Client: What surface of the target does this nanobody cover?

The target, a bacterial DUF559 domain-containing protein: MAALYSFAFVEENMQQYNKNLKSNARRLRRDMTLQECRLWYDFLKKLPIPVYRQRMLGNYIVDFYIASKKLVIEIDGAQHQMAENRLADAERDKVLHDRGMTIKRYSNQDINRNFIAVCEDLLKTLGVTVDQMKK

The starting nanobody: QVQLQESGGGLVQAGGSLRLSCAASGSISSLNMWTWYRQAPGKQREWVATMLNGDVLDYASSVEGRFTLSRDNAKNTVYLQMNSLKPEDTAVYYCNLKTDSGNYWGQGTQVTVSS

A model of the two together, with the target as the first chain:
Amino acid sequence: MAALYSFAFVEENMQQYNKNLKSNARRLRRDMTLQECRLWYDFLKKLPIPVYRQRMLGNYIVDFYIASKKLVIEIDGAQHQMAENRLADAERDKVLHDRGMTIKRYSNQDINRNFIAVCEDLLKTLGVTVDQMKK
Amino acid sequence: QVQLQESGGGLVQAGGSLRLSCAASGSISSLNMWTWYRQAPGKQREWVATMLNGDVLDYASSVEGRFTLSRDNAKNTVYLQMNSLKPEDTAVYYCNLKTDSGNYWGQGTQVTVSS
Repeated sequence: MAALYSFAFVEENMQQYNKNLKSNARRLRRDMTLQECRLWYDFLKKLPIPVYRQRMLGNYIVDFYIASKKLVIEIDGAQHQMAENRLADAERDKVLHDRGMTIKRYSNQDINRNFIAVCEDLLKTLGVTVDQMKK
Repeated sequence: QVQLQESGGGLVQAGGSLRLSCAASGSISSLNMWTWYRQAPGKQREWVATMLNGDVLDYASSVEGRFTLSRDNAKNTVYLQMNSLKPEDTAVYYCNLKTDSGNYWGQGTQVTVSS
């Protein structure tokens, strides 16, 4: 099971060599994690501003992107806390920051157990009130 | 530890119907995502339909309008109602459950649609 959604050396390196990042982004949206699906369908989809899923920004595919706010939203699993993953994340974050992006990063546990707090943090960051949310 | 059991597969003529069930043993959290996949011989596993916390999110375009994903009131069993079956629906159907505690798979149930 892990091999189907692995970000291990083989799949990640194959995507680095793949010149058709659009096709890969569309495929990844159909294979969203539980936490990504929760954040999208229970919250982000209802925002009064466009939110893009699995958006290509330069050489990177980000979980969610809000163009009007230059905001990248990432949900990171436990494997992102390993040292080599943190270094790669720091390099990517620097590139995105240099392009004027703000990055909001949440853990799987933030989504699993603190979902309302995640939504409130995002509303504050976006300047959106609950009354403005779509039904 | 959650265990999944698919049932309801079998042989059916084209145009017929089957109802697949996937039952979870043990308790599952309120945050849960049920997905049906299928795999025909010699082909890659294909996504069919997904339900998050009791709400159907989407169906594969190949089955939309013919298949319906639902669950029982106790939330421990999901169903895939398959109508207007075609020979290309022939596959082993797998149930997947993701929760905050794990990612669980059933052993699959065979669906064979004859012409």

Consultant: Mostly a helical patch, comprising the target's Leu34, Cys37, Arg38, Tyr41 and Asn112, plus Arg30 in an adjoining loop. Numbering runs sequentially along each chain, without an antibody scheme. Every structure and outcome here is a computed picture of the interface, and none is a laboratory measurement.

Client: What do L57D and N103D do in the first trial?

Consultant: They are predicted to weaken binding greatly. The binder's Leu57, in CDR2, rests against target Cys37 and Tyr41, while Asn103 in CDR3 has no consistent partner. The variant cannot be placed reliably, perhaps because charge replaces a hydrophobic contact. The start remains the template, meaning the best design so far.

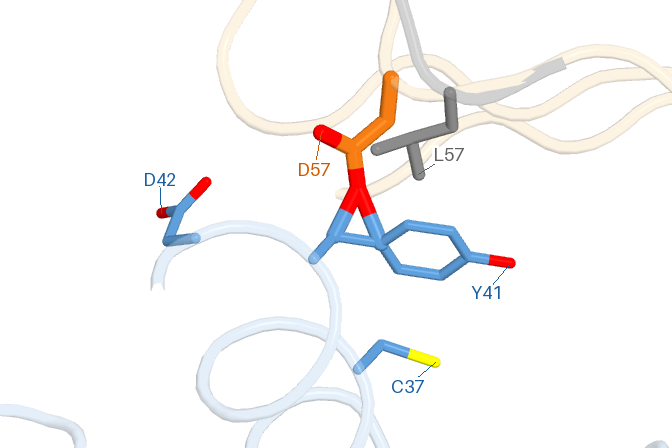
L57D near target Cys37, Tyr41 and Asp42, with the old side chain gray, the new one orange and target residues blue. Only one of the repeated predictions is pictured each time, with dashes for its possible hydrogen bonds; the text counts only contacts that most of the models share.

Client: And M33L with L52Y?

Consultant: This pair is predicted to strengthen binding and becomes the template. In CDR2, Leu52 touches only target Cys37, whereas Tyr52 also reaches Leu34, Arg38 and Tyr41 and hydrogen-bonds to Asp42. In CDR1, Leu33 keeps methionine's contact with target Leu34 but loses Cys37. Tyrosine's broad ring and polar tip plausibly help, though neither mutation is tested alone.

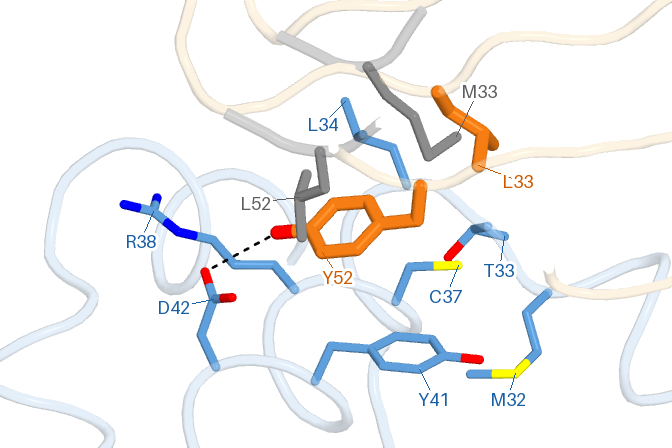
L52Y and M33L beside target residues including Leu34, Cys37, Tyr41 and Asp42.

Client: How about L33F with D58F?

Consultant: Expected binding is far weaker. The binder's Leu33 lies against target Leu34, and Asp58 in CDR2 grazes target Arg30. With both mutations, no dependable arrangement emerges; either ring might crowd the interface.

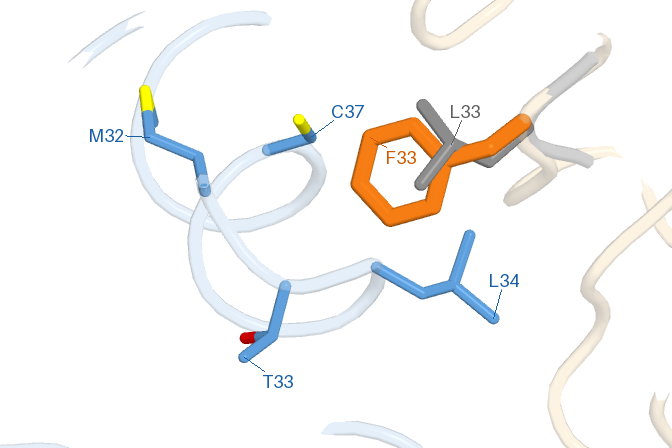
L33F laid onto the earlier design's pose, near target Met32, Thr33, Leu34 and Cys37.

Client: What follows from Y52K and D55I?

Consultant: A large predicted weakening. The mutations remove Tyr52's ring and hydroxyl along with Asp55, a CDR2 residue touching target Tyr41. The binder's placement becomes uncertain, possibly because lysine cannot cover the helix as tyrosine does.

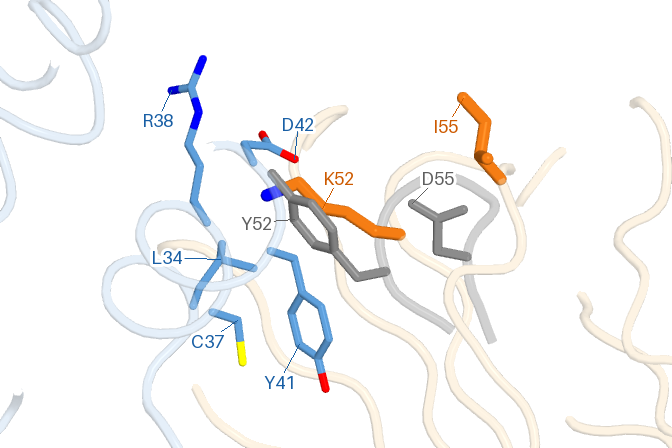
Y52K and D55I near target Leu34, Cys37, Arg38, Tyr41 and Asp42.

Client: And Y52V by itself?

Consultant: It is predicted to weaken binding sharply, leaving no trustworthy pose. Valine is probably too short to span the target from Leu34 to Asp42, and its side chain cannot hydrogen-bond.

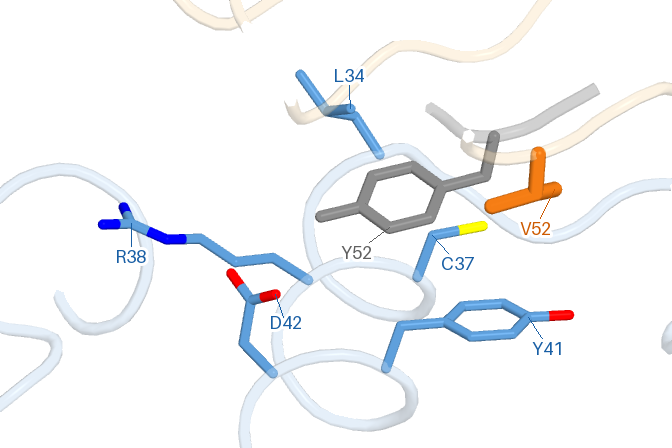
Y52V beside target Leu34, Cys37, Arg38, Tyr41 and Asp42.

Client: What does L31V do?

Consultant: Modelled binding strengthens, so Val31 joins the template. This CDR1 position touches target Leu34 and Arg38 both before and after. The smaller hydrophobic side chain may fit more comfortably, but the contacts don't explain the gain.

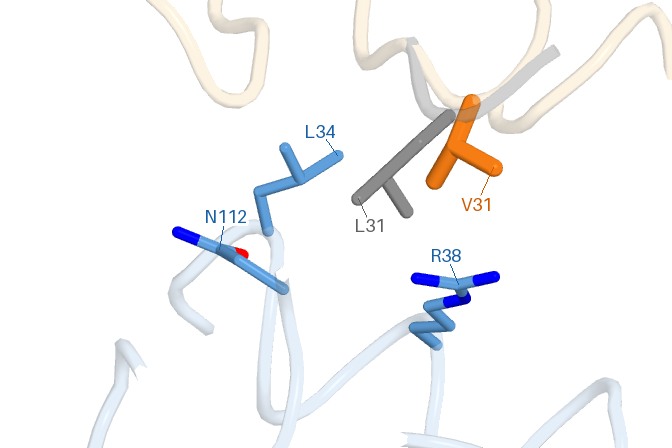
L31V near target Leu34, Arg38 and Asn112.

Client: What about L33G with D100N?

Consultant: Together they are predicted to weaken binding severely. In this template, Leu33 meets target Leu34 and Cys37, and Asp100 in CDR3 meets target Asn112. The variant has no reliable placement. Glycine may leave a hollow and loosen the loop, though its effect isn't isolated.

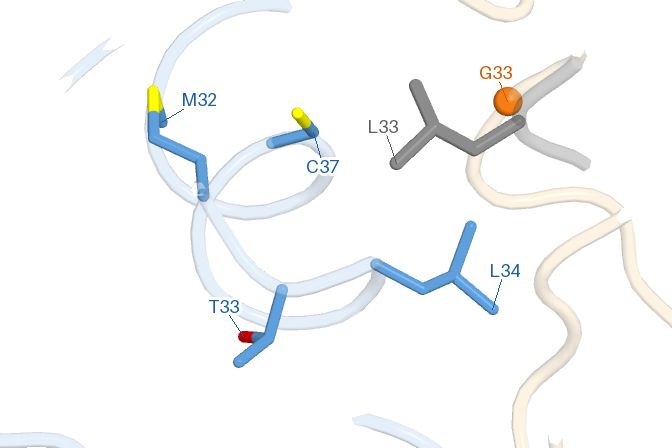
L33G laid onto the earlier design's pose, beside target Met32, Thr33, Leu34 and Cys37.

Client: How does L57F fare?

Consultant: Predicted binding falls steeply. The binder's Leu57 leans on target Tyr41, but phenylalanine finds no lasting contact, and binder Asp100 also loses target Asn112. The bulkier ring may shift the nanobody, suggesting that hydrophobicity alone is insufficient here.

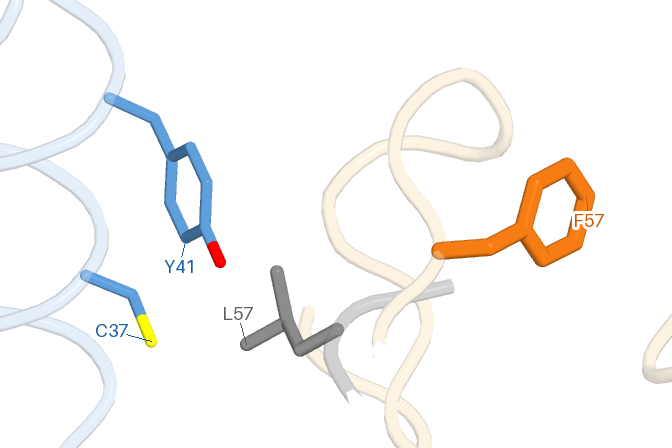
L57F near target Cys37 and Tyr41.

Client: And the trial combining L33V and K98E?

Consultant: It is predicted to weaken binding greatly. The binder's Leu33 sits against target Leu34 and Cys37, and Lys98 in CDR3 just brushes Leu34; afterward, the pose is uncertain. Shorter reach, reversed charge or both could be responsible.

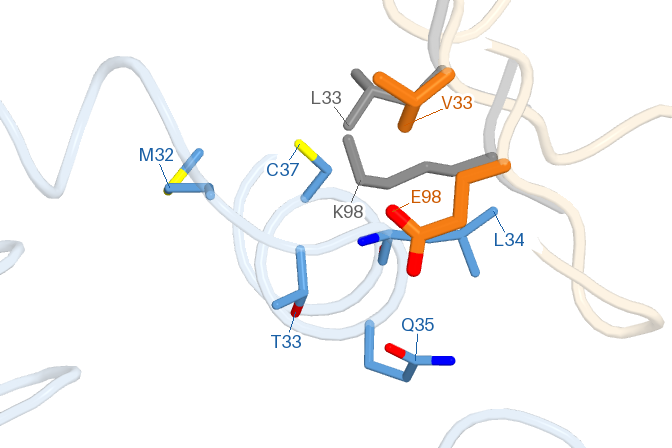
L33V and K98E near target Met32, Thr33, Leu34, Gln35 and Cys37.

Client: What happens with D100V?

Consultant: Predicted binding is essentially unchanged, and the template keeps Asp100. Either side chain rests on target Asn112, so that contact apparently needs no charge.

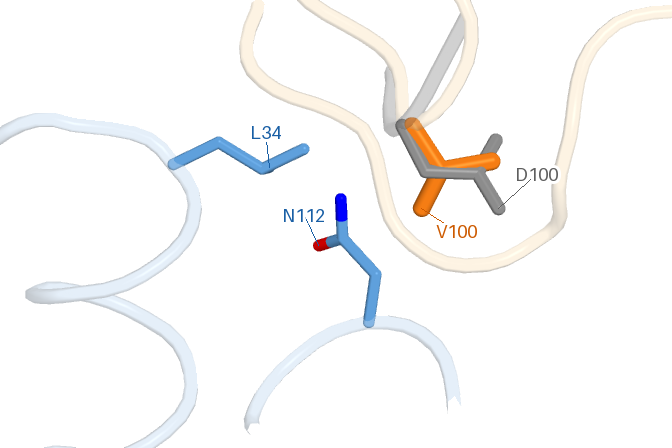
D100V beside target Leu34 and Asn112.

Client: What about D55R with K98R?

Consultant: These are predicted to strengthen binding, and both enter the template. The binder's Asp55 has no stable contact by now, whereas Arg55 lies against target Tyr41, despite the like charge of target Lys45 nearby. Arg98 skims target Met32 and Thr33 as well as the Leu34 that lysine brushes. Arginine's reach and flat end may help at either position.

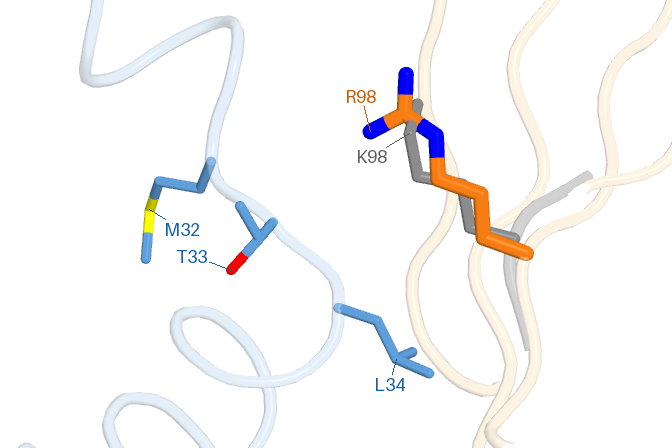
K98R near target Met32, Thr33 and Leu34.

Client: And L33I with D58N?

Consultant: Binding is expected to be much weaker. Ile33 keeps leucine's contacts with target Leu34 and Cys37, and binder position 58 has no steady partner either way. However, binder Tyr52 loses target Leu34. Isoleucine's branching might disturb neighboring packing, but the lost charge could also matter.

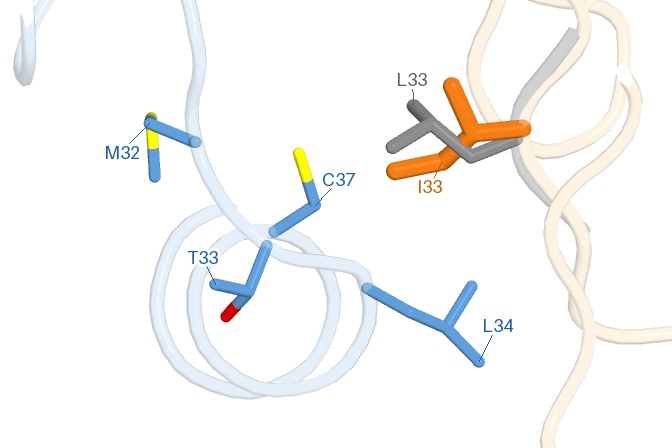
L33I beside target Met32, Thr33, Leu34 and Cys37.

Client: What does Y59D do?

Consultant: It is predicted to weaken binding. Neither tyrosine nor aspartate at this CDR2 position consistently touches the target, so the contacts offer no explanation.

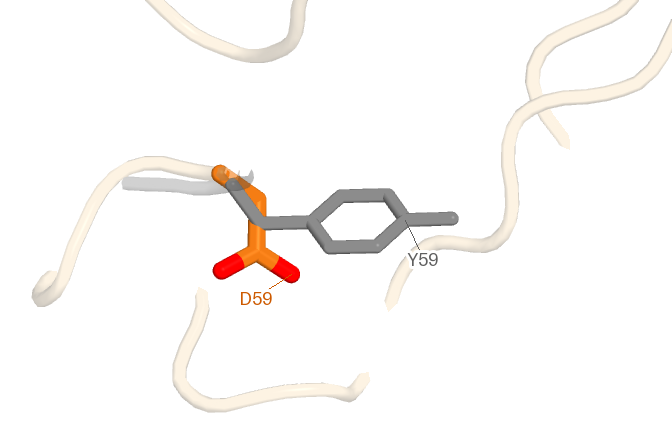
Y59D with the old binder laid onto the new pose and no target residue close enough to draw.

Client: How does Y52V fare on the current template?

Consultant: Again, modelled binding weakens drastically. Tyr52 still spans the helix and hydrogen-bonds to target Asp42, while valine yields no credible placement. The intervening gains apparently cannot substitute for tyrosine.

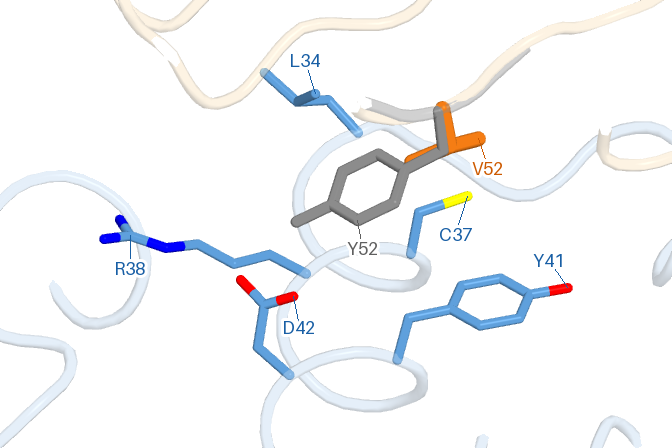
Y52V laid onto the earlier design's pose, near target Leu34, Cys37, Arg38, Tyr41 and Asp42.

Client: And T50Q?

Consultant: Stronger binding is predicted, and the template takes Gln50. In CDR2, Thr50 has no regular partner, but glutamine nestles against target Asp31 and Met32, hydrogen-bonding to Asp31 and the Met32 backbone. The binder's framework Tyr37 also gains a hydrogen bond to that aspartate, and binder Leu33 meets target Thr33. A longer polar side chain seems to secure the target's loop.

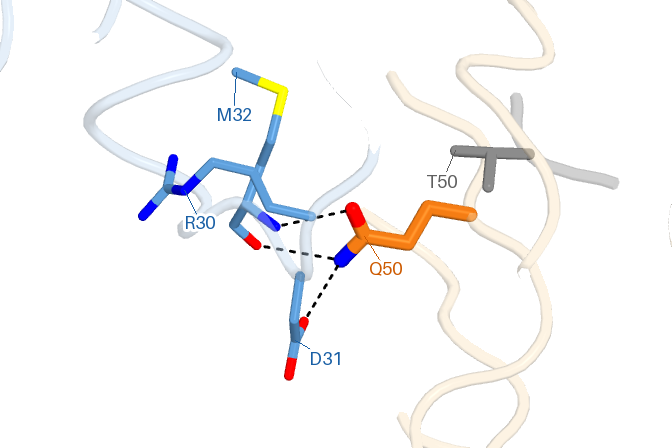
T50Q near target Arg30, Asp31 and Met32.

Client: What about Q50M?

Consultant: That mutation is predicted to weaken binding. Methionine merely grazes target Arg30. Glutamine's hydrogen bonds disappear, as do the contacts just gained by binder Tyr37 and Leu33. Since the two side chains are similar in length, the amide probably matters more than reach alone.

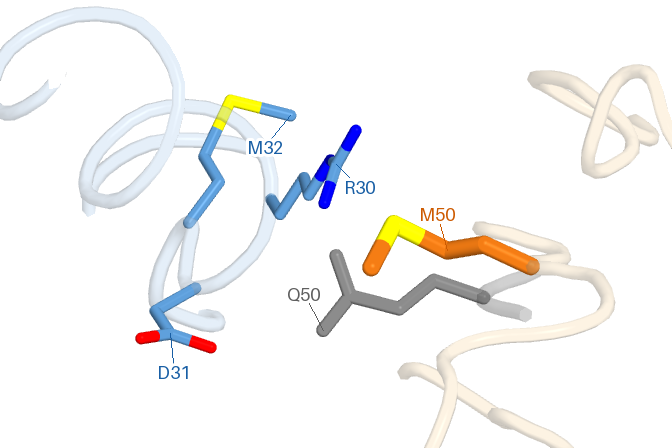
Q50M near target Arg30, Asp31 and Met32.

Client: Which design is best overall?

Consultant: The one carrying L31V, M33L, T50Q, L52Y, D55R and K98R. Its interface is confidently modelled, and its predicted binding is far stronger than the start's.

Its sequence: QVQLQESGGGLVQAGGSLRLSCAASGSISSVNLWTWYRQAPGKQREWVAQMYNGRVLDYASSVEGRFTLSRDNAKNTVYLQMNSLKPEDTAVYYCNLRTDSGNYWGQGTQVTVSS

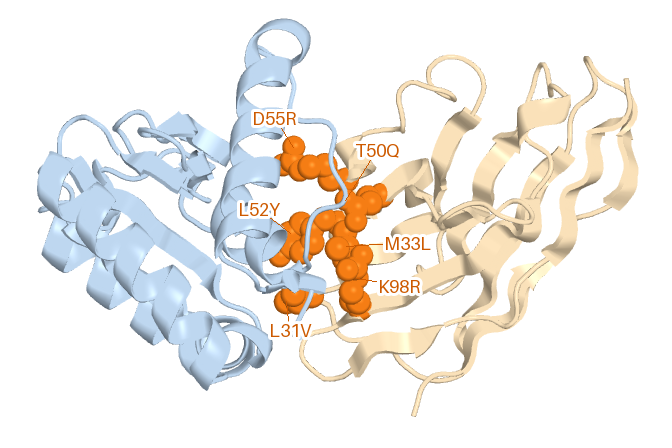
The whole final complex, with the target pale blue, the binder pale orange and side chains that differ from the start as orange spheres.

Client: So what does this target want from a binder?

Consultant: Against the target's helix, the predictions favor tyrosine at binder position 52, combining broad packing with a hydrogen bond to Asp42. Around it they favor modest aliphatic side chains: Val31, Leu33 and Leu57.

Against the target's loop, they favor polar partners. The binder's Gln50 and Tyr37 hydrogen-bond to target Asp31, which in the final model also forms a salt bridge with Arg98, favored jointly with Arg55. Binder Trp47 covers target Arg29 through Asp31, while binder Asp58 and Glu64 form salt bridges with target Arg27, and Glu64 with Arg29 too.

The predictions tolerate valine at binder position 100 but discourage valine at 52, phenylalanine at 57, methionine at 50 and aspartate at 59. They also argue against replacing Leu33 with phenylalanine, glycine, valine or isoleucine, though less certainly, because each of those trials includes a second mutation.